# Design review: a nanobody against Ribonuclease D

The target is the 3'-5' exonuclease domain of Ribonuclease D from Musicola paradisiaca.

Target sequence: YQLITTDDGLSEVCSQARRMPQVALDTEFVRTRTYYPQLGLIQLFDGERLSLIDPLSITVWQPFCDLLLDPAVTKYLHAGSEDLEVFLNAFGLLPTPFVDTQILVAFLGKPLSYGFAALVADYMQVTLDKSESRTDWLARPLSEKQCQYAAADVYYLLPMAIRLVEETT

Starting nanobody, numbered sequentially rather than by an antibody scheme: EVQLVESGGGVVQPGGSLRLSCAASGSTLVIVRMYWYRQAAGIERELIATIRLTGNIEYVDSVKGRFTISRDNSENTMYLQMNSLRAEDTGLYYCAAKALTLTGTSDYWGQGTLVTVSS

Co-folded model of the target and the binder:
Amino acid sequence: YQLITTDDGLSEVCSQARRMPQVALDTEFVRTRTYYPQLGLIQLFDGERLSLIDPLSITVWQPFCDLLLDPAVTKYLHAGSEDLEVFLNAFGLLPTPFVDTQILVAFLGKPLSYGFAALVADYMQVTLDKSESRTDWLARPLSEKQCQYAAADVYYLLPMAIRLVEETT
Amino acid sequence: EVQLVESGGGVVQPGGSLRLSCAASGSTLVIVRMYWYRQAAGIERELIATIRLTGNIEYVDSVKGRFTISRDNSENTMYLQMNSLRAEDTGLYYCAAKALTLTGTSDYWGQGTLVTVSS
């Protein structure tokens, strides 16, 4: 993975991702004493580069918003209702086109609540480590364990999503 | 550790067809790119086709329109359909793969499969 902490870095990463037909996205956020989630991290895997985007260091978001709205790039999330809320709160927009792999799995006849870890174990034969799932994503610097945990979510999501789409067609 | 095994090589007449396979096994790593290389006698190995995890494909000009690369992500297998074969296509065909880890990349090579185009 690569940690992206500058506006120029974000612009470069988003430009590269827009050359790809599909990407995996995920977010980490904190919802302790606020009604709305506070965005702590954005993970992006375009099939070549895995980027951890630090929203606390970014001031120019237009390149990322352009990626979210790019009709040539499909965005995959798993159980993405909270991630969509985070994007709407932070940017006032939703990713389009968007595919939620939890919904896609339910269309294949699996339970609606089929968890991400269960799906990764089934499709990728990997047991995910969940030890960092409830850490403070607003604290800086992010630990190496936090970064590896967050990176794993999109690292496995993209190949799994591609396989799921192959099964529905 | 990823292991790559090629198959489908053989002897074929000019104008004929062959289908090569490359099966990847032995790892849970995400394979982000797969490649076909070929090596004719006395010549350095050349890249002829590339396919990415996301489906993007590139060919060298000498094989465009004759060869088709494809990838089955559920079987972790890549294919090369070779049509309209010529004598200059004779050589040892290698599969290669780039795997991504959370911290870096690793490259893997197959042993090769021989293709002979002769009358």

Every structure and every change in binding here is a prediction, not a measurement.

## CDR3 at the target's Phe45 and Tyr155

Step 1 makes the substitution Leu100→Met in the binder's CDR3. Leu100 rests against the target's Phe45 and Tyr155 and forms a backbone hydrogen bond to Tyr155. In the variant, predicted binding is stronger than in the starting design, and it becomes the incumbent, the design on which further substitutions are made.

Met100 keeps the same contacts. Elsewhere, binder Asn56 gains a hydrogen bond to the backbone of target Arg19, and binder Asn73 settles against target Glu166. Flexible, unbranched methionine may fit the aromatic rings more comfortably than leucine, though the contacts alone do not show this.

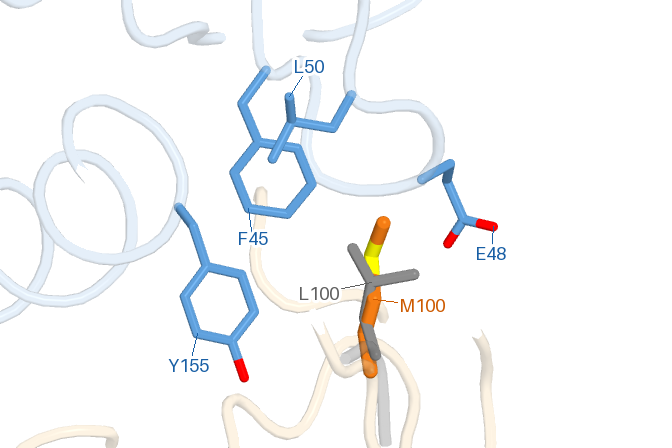
Leu100→Met, with the old side chain in gray, the new one in orange, and the target's Phe45, Glu48, Leu50 and Tyr155 in blue. The close-ups each come from a single predicted structure, whose polar contacts are dashed; only those that persist from model to model count as bonds in the text.

## CDR1 and CDR2 around the target's Gly47, Glu48 and Gln22

Step 2 pairs Leu29→Phe in CDR1 with Arg52→Tyr in CDR2. Leu29 only grazes target Tyr155, while Arg52 lies against target Met20 and Glu48 and forms a salt bridge with the latter. Introducing the pair is predicted to leave binding about the same, so the incumbent stays.

Phe29 remains peripheral. Tyr52 touches Glu48 but gives up the salt bridge and Met20, and binder Asn73 no longer rests on target Glu166. The ring's packing may make up for the lost charge pair.

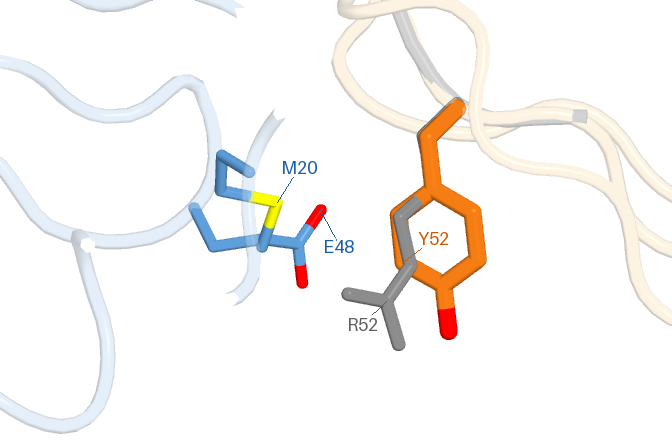
Arg52→Tyr beside the target's Met20 and Glu48.

Step 3 combines Arg52→Tyr with Val32→Ile in CDR1. Val32 touches target Gly47, and Arg52 again starts against Met20 and Glu48. With this variant, computed affinity increases slightly relative to the incumbent, and both substitutions are carried forward.

Ile32 reaches Glu48 as well as Gly47, and Tyr52 lies on Glu48 without a salt bridge. Together they may cover this target loop a little better, but neither can take the credit alone.

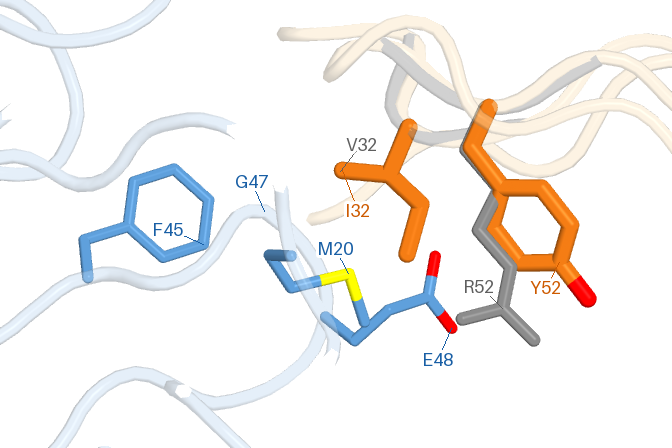
Val32→Ile and Arg52→Tyr with the target's Met20, Phe45, Gly47 and Glu48.

Step 4 makes Ile32→Asn, replacing the side chain that lies against target Gly47 and Glu48. As a result, predicted affinity decreases, and Ile32 stays.

Asn32 hydrogen-bonds to Glu48 and to the Gly47 backbone. Binder Met100 shifts its packing from target Tyr155 to Glu48, while binder Val30 and Asn73 pick up target Phe45 and Arg163, respectively. The new hydrogen bonds probably do not repay the cost of stripping water from polar groups and disturbing Met100.

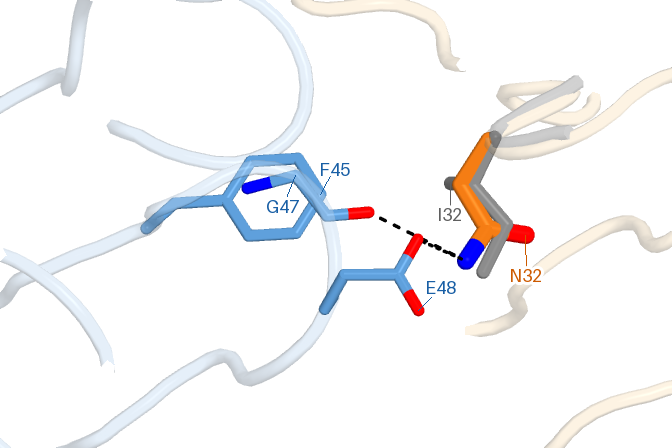
Ile32→Asn next to the target's Phe45, Gly47 and Glu48.

Step 5 makes Thr54→Ser in CDR2. Thr54 sits against target Pro21 and Gln22, with a backbone hydrogen bond to Gln22. Benchmarked against the incumbent, the variant ranks lower for predicted binding and is set aside.

Ser54 keeps Pro21 and the hydrogen bond but loses the packing against Gln22. Binder Leu53 trades target Leu158 for Phase45, binder Ile32 leaves Gly47 and Glu48, and binder Asn73 gains target Arg163. Threonine's methyl group seems to help seat both this loop and its neighbors.

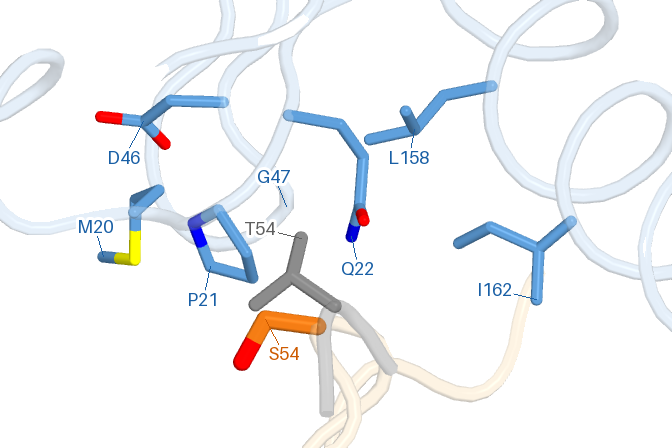
Thr54→Ser with nearby target residues, including Pro21, Gln22 and Leu158.

Step 6 is the reversion Ile32→Val, shortening the residue that touches target Gly47 and Glu48. Its expected effect is to leave binding much as it is, and the incumbent keeps Ile32.

Val32 touches only Gly47, while binder Thr28 meets target Gln125 and binder Ser74 hydrogen-bonds to target Glu166. Either branched nonpolar residue appears adequate, so isoleucine alone is an unlikely explanation for step 3.

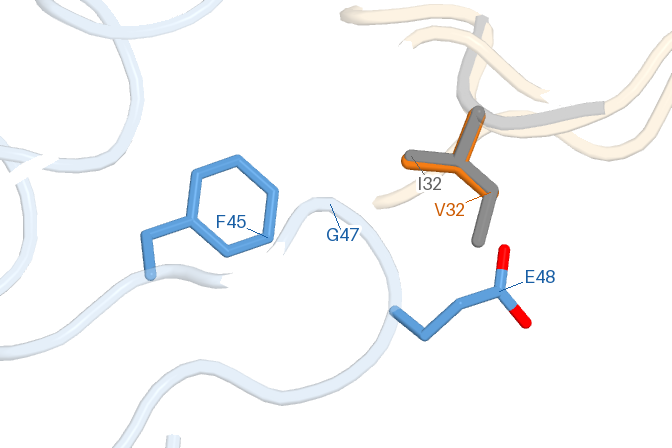
Ile32→Val beside the target's Phe45, Gly47 and Glu48.

## The flanks of CDR1 and CDR3

Step 7 joins Leu29→Phe to Gly104→Thr in CDR3. Leu29 brushes target Tyr155, and Gly104 has no lasting contact with the target. In this variant, modelled binding is about as strong as in the incumbent, and neither substitution is kept.

Phe29 still only skims Tyr155, Thr104 finds no steady partner, and binder Ile32 slips off target Glu48. Both new side chains probably engage the target too little to matter.

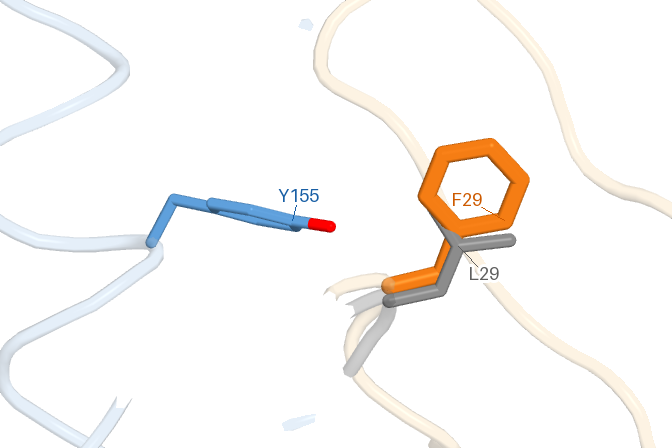
Leu29→Phe near the target's Tyr155.

Step 8 tries Leu29→Phe with Thr105→Ser. Leu29 has its glancing contact with target Tyr155, and Thr105 has no stable contact. Introducing these substitutions is expected to leave binding essentially intact, and the incumbent stands.

Neither new residue engages the target any further, although binder Thr28 gains target Gln125. Phe29 has now been neutral alongside three different partners, which suggests that its ring adds little.

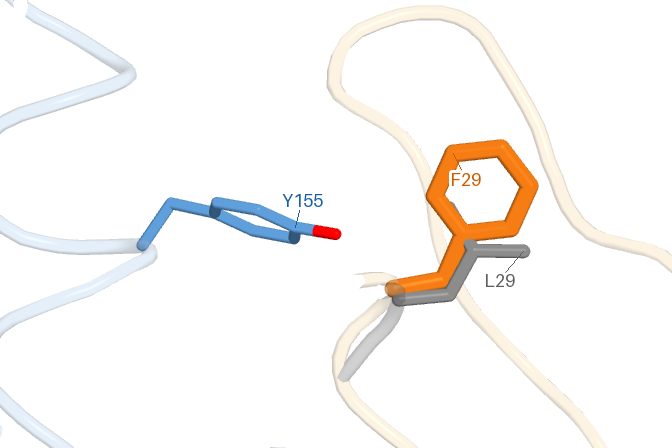
Leu29→Phe shown with the target's Tyr155.

Step 9 couples Thr105→Ser with Ala99→Tyr, both at CDR3 positions with no steady hold on the target. With this pair on the binder, predicted affinity rises slightly, and the variant becomes the incumbent.

Neither Tyr99 nor Ser105 makes a lasting contact, and binder Thr28 loses target Val126, so the contacts do not explain the gain. An effect on the shape of CDR3 is possible, but neither substitution is tested alone.

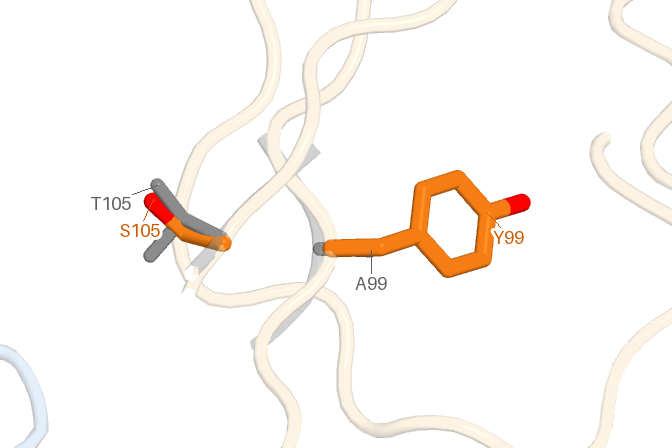
Ala99→Tyr and Thr105→Ser, with no target residue close enough to be drawn.

## CDR2 along the target's Arg19 to Gln22

Step 10 makes Thr54→Tyr and Asn56→Val. Thr54 contacts target Pro21 and Gln22, with its backbone hydrogen bond to Gln22, while Asn56 lightly touches target Arg19, Met20 and Pro21. As a result of the pair, computed affinity falls sharply, and both are dropped.

Tyr54 spreads over Met20, Pro21 and Gln22 but loses the hydrogen bond, and Val56 has no steady contact. Binder Arg33 and Tyr52 both lose their packing against target Glu48. New contacts with target Leu50, Val126 and Arg163 do not compensate, nor does separating binder Asp72 from the like-charged target Glu166. The bulky ring may lever CDR2 out of place, though Val56 could share the blame.

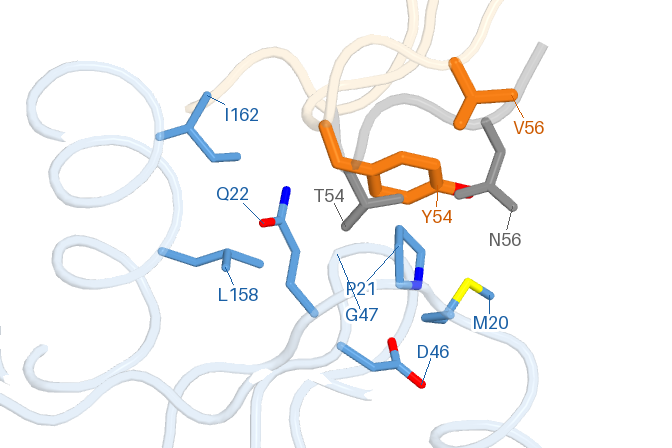
Thr54→Tyr and Asn56→Val with target residues including Met20, Pro21 and Gln22.

Step 11 makes Asn56→Tyr alone, at the position that skirts target Arg19, Met20 and Pro21. Benchmarked against the incumbent, the variant ranks about equally for predicted binding and is not adopted.

Tyr56 touches the same residues just as lightly. Binder Tyr52 and Thr54 gain Met20, Thr54 loses its packing against target Gln22, and binder Glu58 forms a salt bridge with Arg19. These changes may roughly cancel.

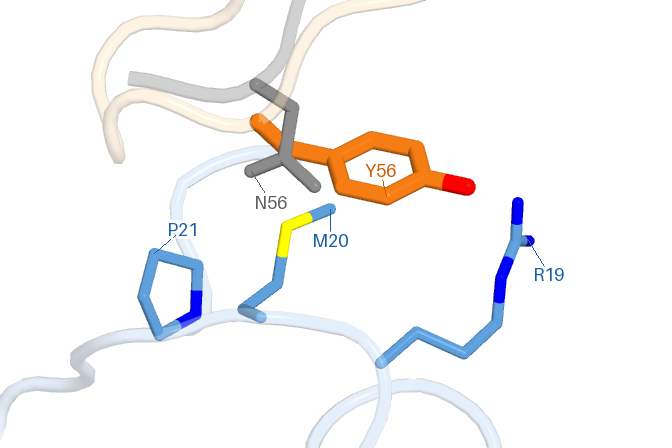
Asn56→Tyr beside the target's Arg19, Met20 and Pro21.

Step 12 tries Asn56→Leu, starting from the same faint contacts. Its modelled effect is to leave binding about where it is, so Asn56 remains.

Leu56 and binder Thr54 both lean on target Met20, but Thr54 loses its packing against Gln22, and binder Leu102 loses target Gln148. With tyrosine and leucine both tolerated, position 56 looks permissive, which points toward Tyr54 as the likelier problem in step 10.

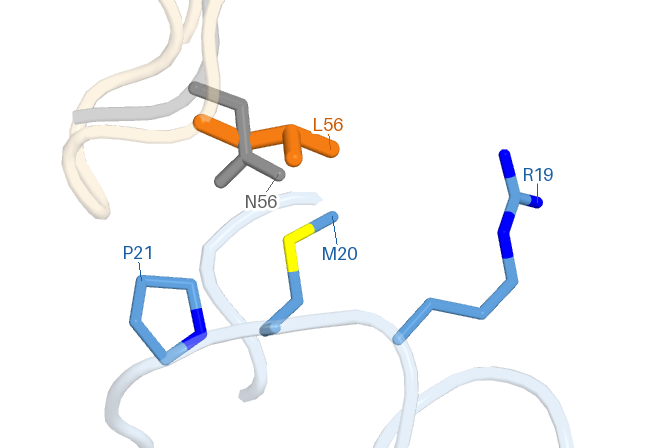
Asn56→Leu beside the target's Arg19, Met20 and Pro21.

## The target's helical face from Tyr155 to Ile162

Step 13 combines Val30→Thr with Leu53→Phe. Val30 lies against target Tyr155 and Pro159 and forms a backbone hydrogen bond to Tyr155, while Leu53 nestles among target Leu158, Pro159 and Ile162. In this variant, predicted binding is far weaker than in the incumbent, which stays.

The variant cannot be placed reliably on the target, so its contacts are unknown. A hydroxyl on a nonpolar surface and an oversized ring are both plausible causes, and this step cannot separate them.

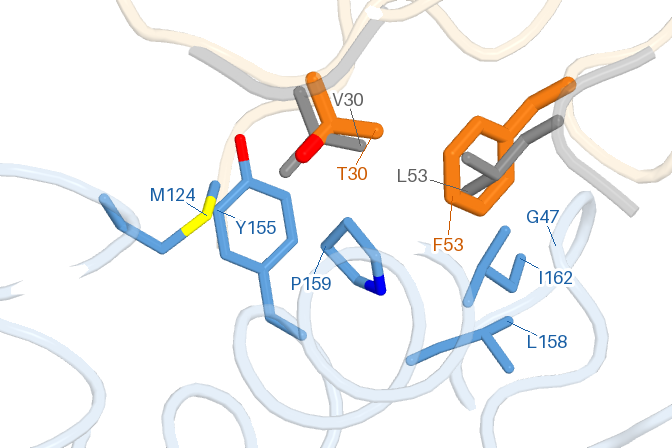
Val30→Thr and Leu53→Phe with target residues including Tyr155, Leu158, Pro159 and Ile162.

Step 14 makes Leu29→Trp, enlarging the residue that grazes target Tyr155. Introducing it is predicted to lower binding, and Leu29 is retained.

Trp29 does press against Tyr155, but binder Val30 loses its backbone hydrogen bond to that residue and its contact with target Pro159, and binder Leu53 loses target Leu158. New contacts with target Arg19, Phe45 and Arg163 do not make up the difference. The position appears to have room for phenylalanine, whereas the larger indole may displace more valuable neighbors.

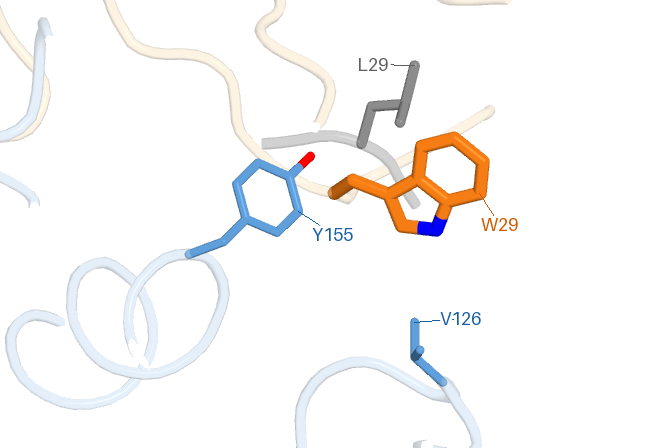
Leu29→Trp with the target's Val126 and Tyr155.

## The target's Phe45, Glu48 and Tyr155

Step 15 makes two reversions, Ile32→Val and Met100→Leu. In this incumbent, Ile32 only brushes target Phe45, Gly47 and Glu48, while Met100 rests on Phe45 and Tyr155 and has its backbone hydrogen bond to Tyr155. As a result of the pair, expected affinity decreases, and neither is kept.

Val32 touches Gly47, and Leu100 has the same partners as methionine. Binder Asn56 gains a hydrogen bond to the backbone of target Arg19, while binder Leu102 loses target Gln148. Given the single substitutions in steps 1 and 6, removing methionine is the likelier cause.

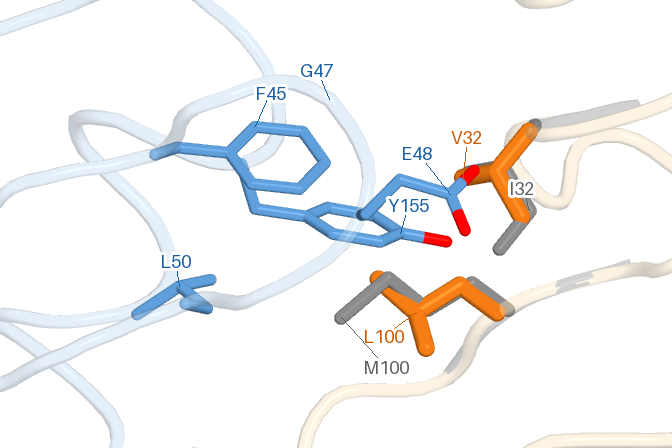
Ile32→Val and Met100→Leu with the target's Phe45, Gly47, Glu48, Leu50 and Tyr155.

Step 16 pairs Tyr52→Arg with Met100→Leu. Tyr52 lies against target Glu48, and Met100 against target Phe45 and Tyr155. Benchmarked against the incumbent, the variant ranks slightly lower for predicted binding and is set aside.

Arg52 restores the salt bridge to Glu48, and Leu100 preserves the contacts at its position. Binder Thr28 regains target Val126, while binder Leu102 loses target Ala152. The small decline fits a preference for methionine, though the share due to Arg52 is not isolated.

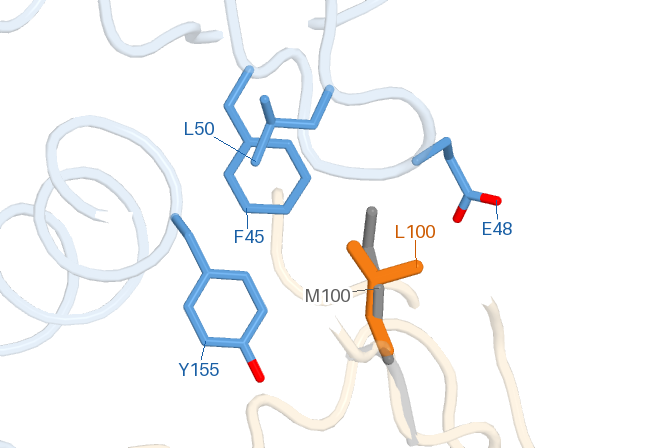
Met100→Leu with the target's Phe45, Glu48, Leu50 and Tyr155.

## The whole interface

The best design overall is the incumbent from step 9, carrying Val32→Ile, Arg52→Tyr, Ala99→Tyr, Leu100→Met and Thr105→Ser. Its predicted binding is far better than that of the starting design, and its interface is modelled with confidence.

Final sequence: EVQLVESGGGVVQPGGSLRLSCAASGSTLVIIRMYWYRQAAGIERELIATIYLTGNIEYVDSVKGRFTISRDNSENTMYLQMNSLRAEDTGLYYCAAKYMTLTGSSDYWGQGTLVTVSS

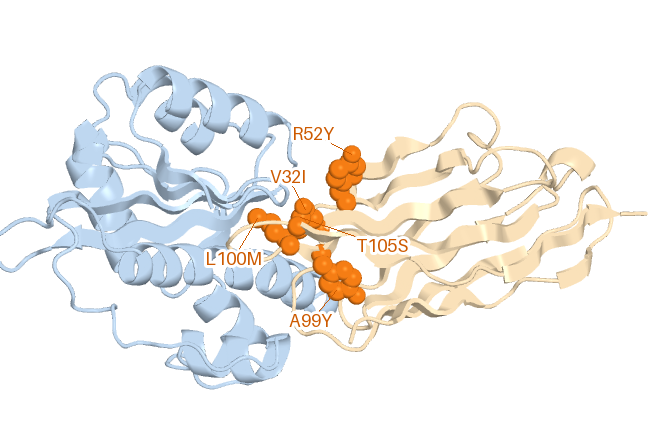
The whole final complex, with the target in pale blue, the binder in pale orange, and the side chains that differ from the start as orange spheres.

The predictions favor a binder that covers the surface around target Tyr155 with nonpolar side chains of moderate size. Binder Val30 meets Tyr155 and Pro159, Leu53 meets Leu158, Pro159 and Ile162, and Leu102 meets Gln148, Ala151, Ala152 and Tyr155. Methionine over leucine at binder position 100, against target Phe45 and Tyr155, is the best-supported improvement. Backbone hydrogen bonds accompany this packing, from binder Val30 and Met100 to Tyr155, from Thr54 to Gln22, and from Leu102 to Tyr1.

Around target Gly47 and Glu48, the favored designs have valine or isoleucine at binder position 32 and a salt bridge from Arg33, while position 52 accepts tyrosine or arginine. Threonine is the best residue tried at 54, and position 56 tolerates change without rewarding it. In the framework, Asn73 hydrogen-bonds to target Glu166, and the nearby like charge of binder Asp72 remains untested by substitution.

The predictions argue against asparagine at binder position 32, serine at 54 and tryptophan at 29, and most strongly against the pairs Tyr54 with Val56 and Thr30 with Phe53. On this target, they favor preserving the central packing and backbone hydrogen bonds over adding contacts at their expense.